# Designing an antibody Fv against a Tessaracoccus fibronectin type-III domain-containing protein

Target sequence: MSGFKTQLSRLTRLPWCCRPPAAPSGLTATPGGGSAEVQVTWDPLAASASVAHYRVYRRKTTGQFDLLAVVTADALGLLEPGRLGVVDAPDYWPWPSGGDPSAERCYAVSAVSTRGLEGPMSGLACALPL

Starting Fv, numbered sequentially along each chain: VH: QVQLVQSGAEVKKPGSSVKVSCKASGGNTKRLYISWVRQAPGQGLEWMGGISVSSGTANYAQKFQGRVTITADESTSTAYMELSSLRSEDTAVYYCARRNQLLLPFDFWGQGTLVTVSS VL: DIQMTQSPSSLSASVGDRVTITCRASQSSLSVVNWYQQKPGKAPKLLIYAADFLESGVPSRFSGSGSGTDFTLTISSLQPEDFATYYCQQSNLSSSTFGQGTKVEIK

Modelled complex:
Amino acid sequence: MSGFKTQLSRLTRLPWCCRPPAAPSGLTATPGGGSAEVQVTWDPLAASASVAHYRVYRRKTTGQFDLLAVVTADALGLLEPGRLGVVDAPDYWPWPSGGDPSAERCYAVSAVSTRGLEGPMSGLACALPL
Amino acid sequence: QVQLVQSGAEVKKPGSSVKVSCKASGGNTKRLYISWVRQAPGQGLEWMGGISVSSGTANYAQKFQGRVTITADESTSTAYMELSSLRSEDTAVYYCARRNQLLLPFDFWGQGTLVTVSS
Amino acid sequence: DIQMTQSPSSLSASVGDRVTITCRASQSSLSVVNWYQQKPGKAPKLLIYAADFLESGVPSRFSGSGSGTDFTLTISSLQPEDFATYYCQQSNLSSSTFGQGTKVEIK
Repeated sequence: MSGFKTQLSRLTRLPWCCRPPAAPSGLTATPGGGSAEVQVTWDPLAASASVAHYRVYRRKTTGQFDLLAVVTADALGLLEPGRLGVVDAPDYWPWPSGGDPSAERCYAVSAVSTRGLEGPMSGLACALPL
Repeated sequence: QVQLVQSGAEVKKPGSSVKVSCKASGGNTKRLYISWVRQAPGQGLEWMGGISVSSGTANYAQKFQGRVTITADESTSTAYMELSSLRSEDTAVYYCARRNQLLLPFDFWGQGTLVTVSS
Repeated sequence: DIQMTQSPSSLSASVGDRVTITCRASQSSLSVVNWYQQKPGKAPKLLIYAADFLESGVPSRFSGSGSGTDFTLTISSLQPEDFATYYCQQSNLSSSTFGQGTKVEIK
């Protein structure tokens, strides 16, 4: 996995005009309508943050995070009015996940600016899928 | 794993239409998104549009708006692309591909369908 | 629509060379950028997603970088099987655009 620690290191050295977006807030993980589905939603950052997209991470059993999804602004309101989100489902996993689809899943989200700066992750939101 | 199988090659006259099918197997049909990409001989890839199979909501590239119609049959997990008013410049291989809904790349591709438009 | 411009259109290289392909978006987009390899007569194959994440089974000599409008695919040590055409792609929920492609040929 490239990048998270490296990007944070670069971000702490940037001048004030080039700051990364803040951590997203309002992250919620809720068991979805289908078997082994979890709906992950959060509040978009303000327009002044110049967010290009959000990265959704899922925690592995080792405690490390994998990139699960990238959510672009045109997803606004598709799952929940006024919010961004994605559904984590086993059949969307584009490569072997190694994970138990019935185990508790924990998620964090970061924002990436139009300048390509990735900000810090949100706090965790966890759900036990059905 | 999703597997995409397309209909066979076609030879068409200018002014006619072609309809290519793309049948998905092994995937979650509730959240399947199928895109259509064409490639003229010796040329690059050109996105034409795509469809959410479950909702039937289609998106189109501006270049093809008005000439292409993309539909789906959820019960058979099949997407269709119909291109009308064919010209010789429409001679190409037409691919369907699944757009991964989580990460947005096209991660699974059909075998391609050659459409030849000749006078 | 966003245009994706690749550079160069083609290049000749020897086995073992470091190869760099660039892709520029016509404007900063709210999209992700992916990279594909295509060999003659075959469908494209995903290499890199979300600018810098390697698809499963793709050799580690491939890497991606970039953000905003400028993106790069790098092959650190070119192998015989890497002679192919490479495409960048921007993608969001409603649209996609491919670059025109970069053909990598043996020198």

The structures here are computer models, so every effect on binding is a prediction rather than a measurement.

## 1. Heavy-chain D107P

Problem: Heavy-chain Asp107, in CDR-H3, has no stable contact with the target. What does D107P do?

Solution: It is predicted to impair binding. Proline makes no contact either, and heavy-chain Gln101 and Leu102 both lose target Tyr92. Its rigid ring may reshape the loop.

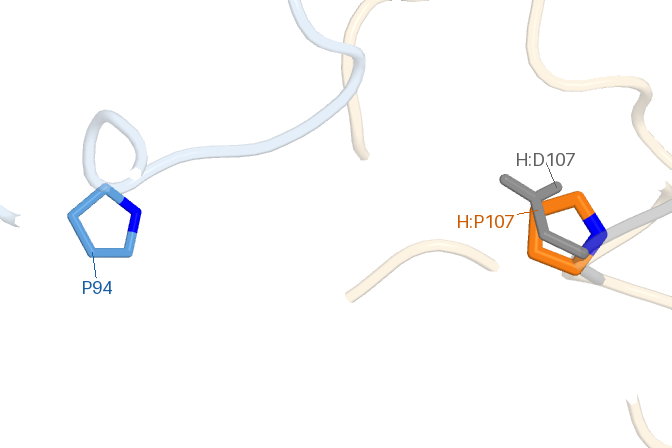
Heavy-chain D107P near target Pro94, with the old side chain gray, the new one orange and target residues blue. Each close-up shows one of several predicted models, with close polar atoms joined by dashes; the text counts only contacts that most of the models share.

## 2. Heavy-chain R98Q and N100I, light-chain Y49N

Problem: Heavy-chain Arg98 and Asn100 make no lasting contact, while light-chain framework Tyr49 rests against target Trp95. How do R98Q, N100I and Y49N fare together?

Solution: The variant is predicted to weaken binding. Heavy-chain Ile100 reaches target Tyr92, but the Trp95 contact disappears, the pose shifts, and heavy-chain Leu102 leaves target Leu68 and Ala69. Lost hydrophobic packing is a plausible cause, though no mutation is isolated.

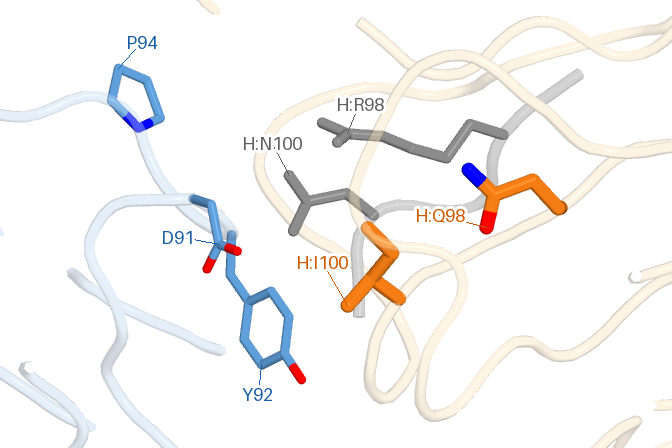
Heavy-chain N100I and R98Q with target Asp91, Tyr92 and Pro94.

## 3. Light-chain S56A

Problem: Light-chain Ser56, in CDR-L2, does not engage the target. Does S56A matter?

Solution: The mutation is predicted to be harmless. Alanine also stays clear, so the hydroxyl appears dispensable.

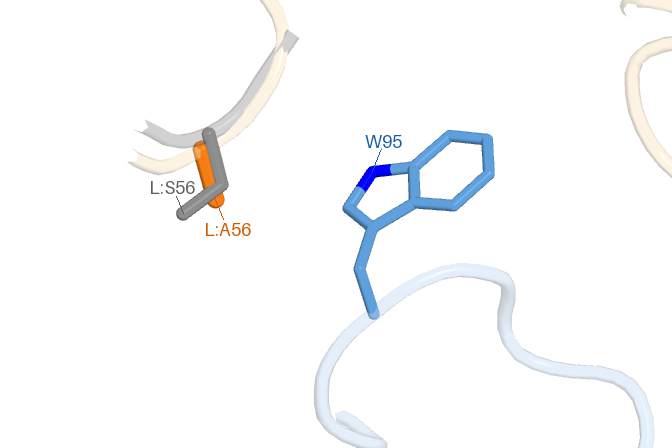
Light-chain S56A near target Trp95.

## 4. Light-chain F53E

Problem: Light-chain Phe53, in CDR-L2, lies against target Leu67. What follows from F53E?

Solution: Predicted binding is about unchanged. Glutamate keeps that contact and forms a salt bridge with target Arg55. The cost of pulling charges from water may cancel the gain.

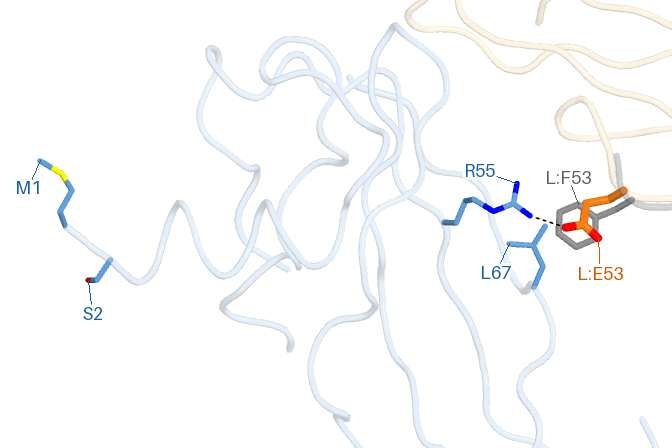
Light-chain F53E with target Arg55 and Leu67.

## 5. Heavy-chain R31Y, light-chain L30Y

Problem: Heavy-chain Arg31, in CDR-H1, forms a salt bridge with target Glu37 and touches Val87 and Tyr92. Light-chain Leu30, in CDR-L1, meets target Ala52. What do R31Y and L30Y bring?

Solution: The pair is predicted to be harmless. Heavy-chain Tyr31 hydrogen-bonds to target Glu37 and contacts Ala89 and Tyr92, while light-chain Tyr30 covers target Val51 and Ala52. These contacts may compensate for the lost salt bridge.

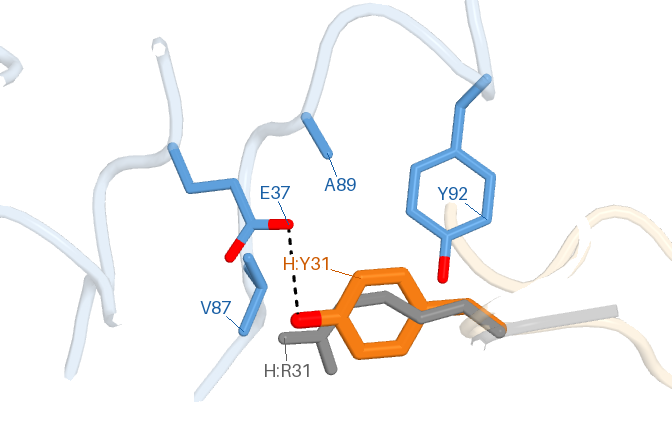
Heavy-chain R31Y with target Glu37, Val87, Ala89 and Tyr92.

## 6. Light-chain A50W

Problem: Light-chain Ala50, in CDR-L2, only grazes target Arg55 and Val70. What is the effect of A50W?

Solution: It is predicted to diminish binding. Tryptophan spreads along the target strand from Leu67 to Val70, while heavy-chain Leu103 loses Leu67 and Ala69. The large ring probably displaces CDR-H3.

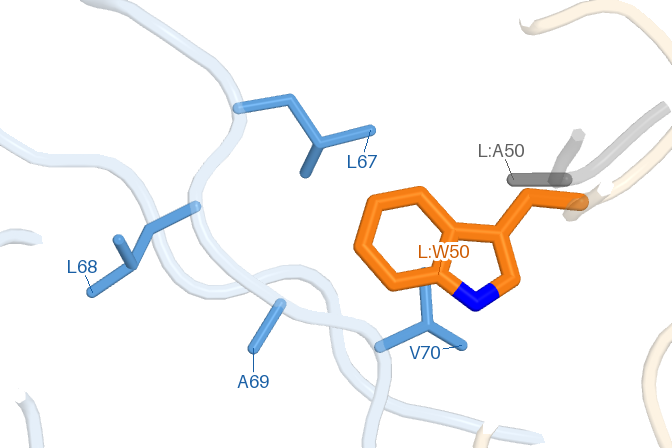
Light-chain A50W with target Leu67, Leu68, Ala69 and Val70.

## 7. Heavy-chain L102I, light-chain S28Q and L93Y

Problem: Heavy-chain Leu102 contacts target Leu68, Ala69 and Tyr92, and its backbone bonds to Val70. Light-chain Ser28 hydrogen-bonds to the target's Thr114 backbone, and light-chain Leu93 meets target Asp74 and Ala75. How do L102I, S28Q and L93Y perform?

Solution: Together they are predicted to be harmful. Light-chain Gln28 still bonds to target Thr114, and light-chain Tyr93 adds target Val71, Thr72 and Leu78. However, heavy-chain Ile102 loses target Leu68, and heavy-chain Leu103 loses target Leu67. Isoleucine's branching may fit poorly, but the effects cannot be separated.

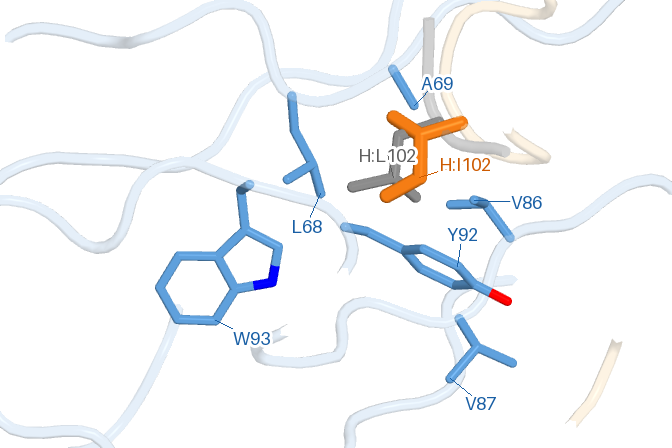
Heavy-chain L102I with target Leu68, Ala69 and Tyr92.

## 8. Light-chain V32S

Problem: Light-chain Val32, in CDR-L1, sits against target Val70. What happens with V32S?

Solution: The predicted effect is neutral. Serine only brushes Val70, but the light-chain Ala50 backbone gains a hydrogen bond to target Arg55, perhaps balancing the loss.

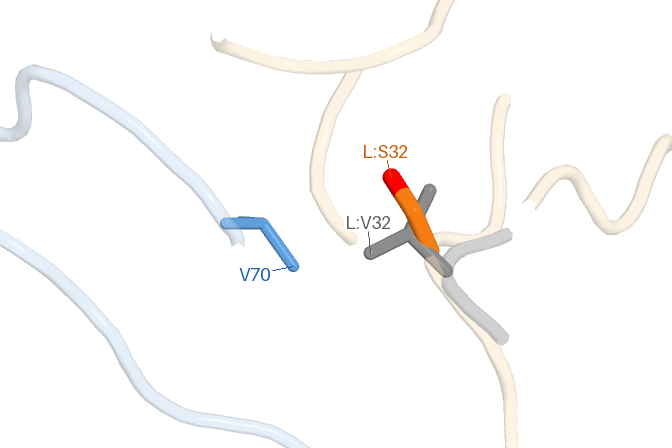
Light-chain V32S with target Val70.

## 9. Heavy-chain P105K, light-chain F53I

Problem: Heavy-chain Pro105, in CDR-H3, has no stable contact, and light-chain Phe53 touches target Leu67. What comes of P105K with F53I?

Solution: The variant is predicted to improve binding and becomes the parent sequence. Heavy-chain Lys105 makes no steady contact, and light-chain Ile53 lies against target Arg55. Heavy-chain Leu104 reaches target Val70, and new hydrogen bonds link heavy-chain Asn28 to target Asp91 and light-chain Ala50 to target Arg55. Either mutation might let the loops settle more closely.

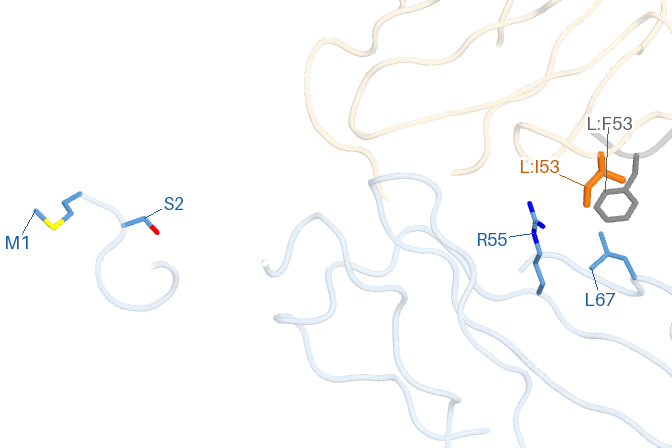
Light-chain F53I with target Arg55 and Leu67.

## 10. Heavy-chain L102W

Problem: Heavy-chain Leu102 nestles among target Leu68, Ala69 and Tyr92. How does L102W compare?

Solution: It is predicted to weaken binding severely. Tryptophan keeps the backbone bond to target Val70 and reaches Val86 and Val87, but leaves Leu68. Heavy-chain Lys30 loses target Asp91, and heavy-chain Leu104 loses target Val70. The ring seems too bulky to fit without unseating other contacts.

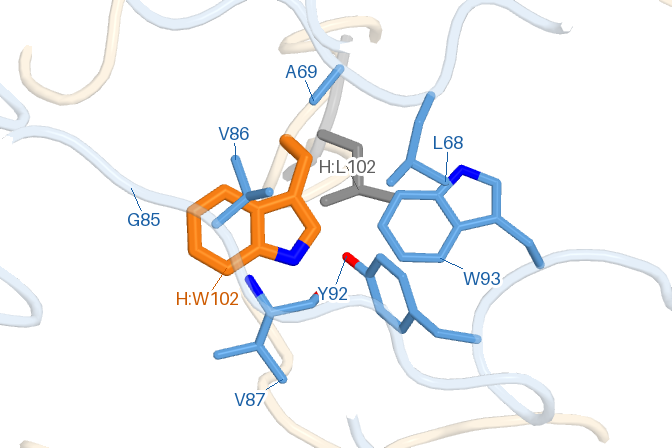
Heavy-chain L102W with target Leu68, Ala69, Val86, Val87 and Tyr92.

## 11. Light-chain L30S

Problem: In the parent sequence, light-chain Leu30 now touches target Ala73. What does L30S change?

Solution: This mutation is predicted to boost binding and is carried forward. Serine keeps the contact and hydrogen-bonds to the backbones of target Ala52 and Ala73. Its small hydroxyl probably satisfies polar groups that leucine's side chain cannot.

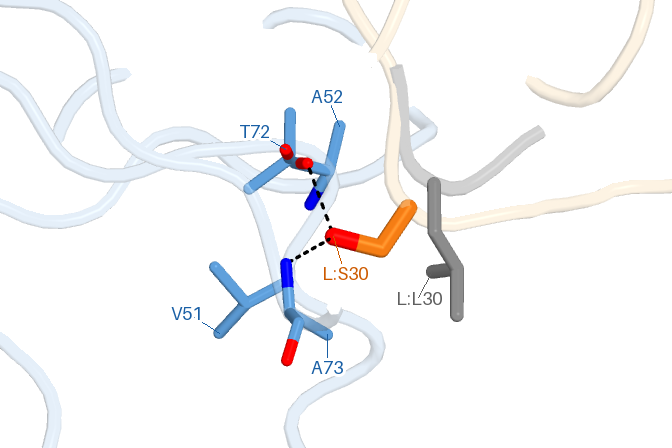
Light-chain L30S with target Ala52 and Ala73.

## 12. Heavy-chain N28V and L103G

Problem: Heavy-chain Asn28, in CDR-H1, hydrogen-bonds to the target's Asp91 backbone, and heavy-chain Leu103 covers target Leu67 and Ala69. What do N28V and L103G do?

Solution: They are predicted to impair binding. Valine only skims Asp91, and glycine scarcely reaches target Val70. Either the missing hydrogen bond or the lost hydrophobic packing could be responsible.

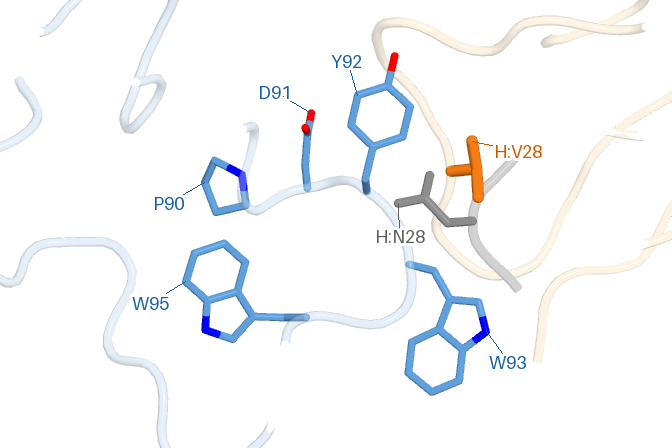
Heavy-chain N28V with target Pro90, Asp91 and Tyr92.

## 13. Heavy-chain V53F

Problem: Heavy-chain Val53, in CDR-H2, lies away from the target. Does V53F make a difference?

Solution: It is predicted to be harmless, probably because phenylalanine also falls short of the target.

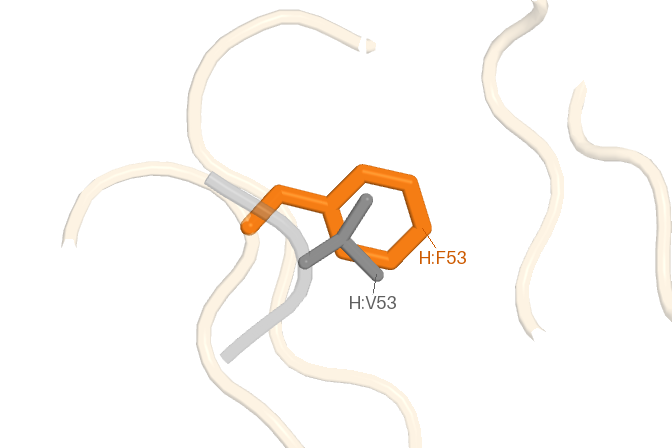
Heavy-chain V53F, with no target residue close enough to draw.

## 14. Light-chain S28Y

Problem: Light-chain Ser28, in CDR-L1, now has only slight contact with target Thr114. How does S28Y fare?

Solution: Predicted binding stays about level. Tyrosine leans on Thr114, but this peripheral contact apparently adds little.

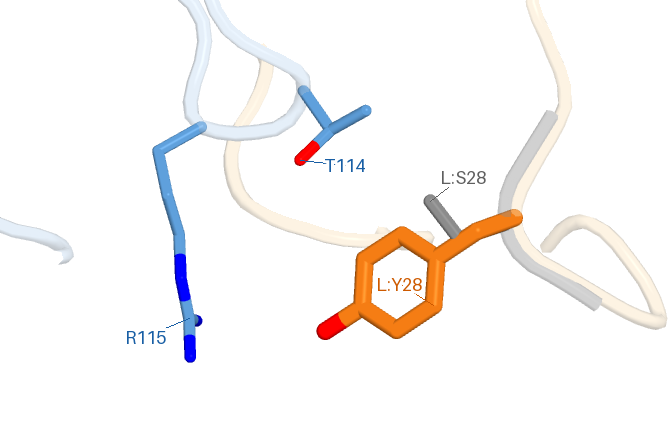
Light-chain S28Y with target Thr114 and Arg115.

## 15. Heavy-chain L102P, light-chain S30E

Problem: Heavy-chain Leu102 contacts target Leu68, Ala69 and Tyr92, while light-chain Ser30 bonds to the target backbone at Ala52 and Ala73. What results from L102P and S30E?

Solution: The variant is predicted to diminish binding. Proline keeps a backbone bond to target Val70 but loses Leu68. Glutamate touches both Ala52 and Ala73 without serine's hydrogen bonds. Their loss is a likely contributor, though proline may share the blame.

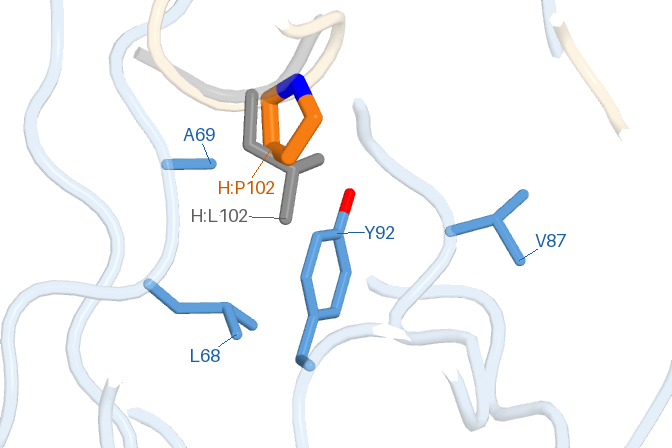
Heavy-chain L102P with target Leu68, Ala69, Val87 and Tyr92.

## 16. Heavy-chain R99D, light-chain S91R and S94L

Problem: Heavy-chain Arg99 has no stable contact. In CDR-L3, light-chain Ser91 and Ser94 only graze target Thr72 and Asp74, respectively. What do R99D, S91R and S94L yield?

Solution: They are predicted to strengthen binding and are kept. Neither heavy-chain Asp99 nor light-chain Arg91 steadily contacts the target. The backbones of light-chain Leu94 and Leu93 gain hydrogen bonds to target Asp74 and Thr72, respectively, although heavy-chain Leu102 loses target Leu68. CDR-L3 may be better seated, but no single mutation can be credited.

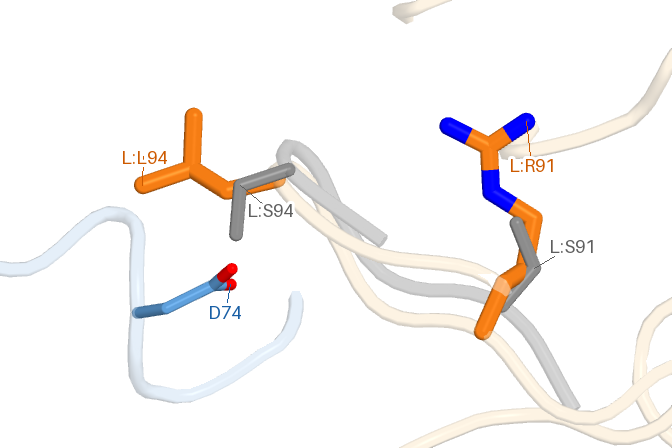
Light-chain S94L and S91R with target Asp74.

## The resulting design

The best design carries heavy-chain R99D and P105K with light-chain L30S, F53I, S91R and S94L. It is predicted to bind far better than the starting Fv, and its modeled interface is confident.

Final sequence: VH: QVQLVQSGAEVKKPGSSVKVSCKASGGNTKRLYISWVRQAPGQGLEWMGGISVSSGTANYAQKFQGRVTITADESTSTAYMELSSLRSEDTAVYYCARDNQLLLKFDFWGQGTLVTVSS VL: DIQMTQSPSSLSASVGDRVTITCRASQSSSSVVNWYQQKPGKAPKLLIYAADILESGVPSRFSGSGSGTDFTLTISSLQPEDFATYYCQQRNLLSSTFGQGTKVEIK

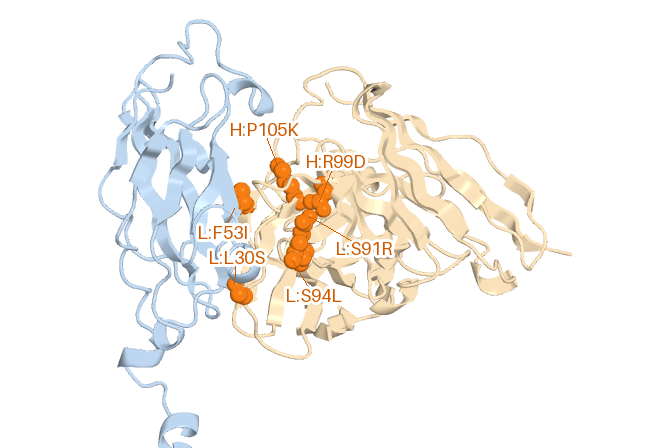
The final complex, with the target pale blue, the binder pale orange and the changed side chains as orange spheres.

## What this target wants

The predictions favor medium-sized hydrophobic side chains at heavy-chain 102 to 104. These leucines cover target Leu67, Ala69, Val70, Val86, Tyr92 and Trp93, anchored by a backbone bond to Val70.

Around this core, the models favor polar partners. Heavy-chain Asn28 and Lys30 meet target Asp91, and heavy-chain Arg31 meets target Glu37, though a variant with tyrosine there is tolerated. Light-chain 30 does best with a small hydrogen-bonding serine. Light-chain Ala50, Asp52 and Ile53 surround target Arg55, while light-chain 92 to 94 hold target Thr72 and Asp74, largely through backbone bonds.

The predictions argue against tryptophan at heavy-chain 102 or light-chain 50, and against proline at heavy-chain 107. Variants that strip away heavy-chain Leu103 or light-chain Tyr49 also fare worse, though neither loss is tested alone. Added bulk offers little predicted benefit at the periphery and can disrupt the core.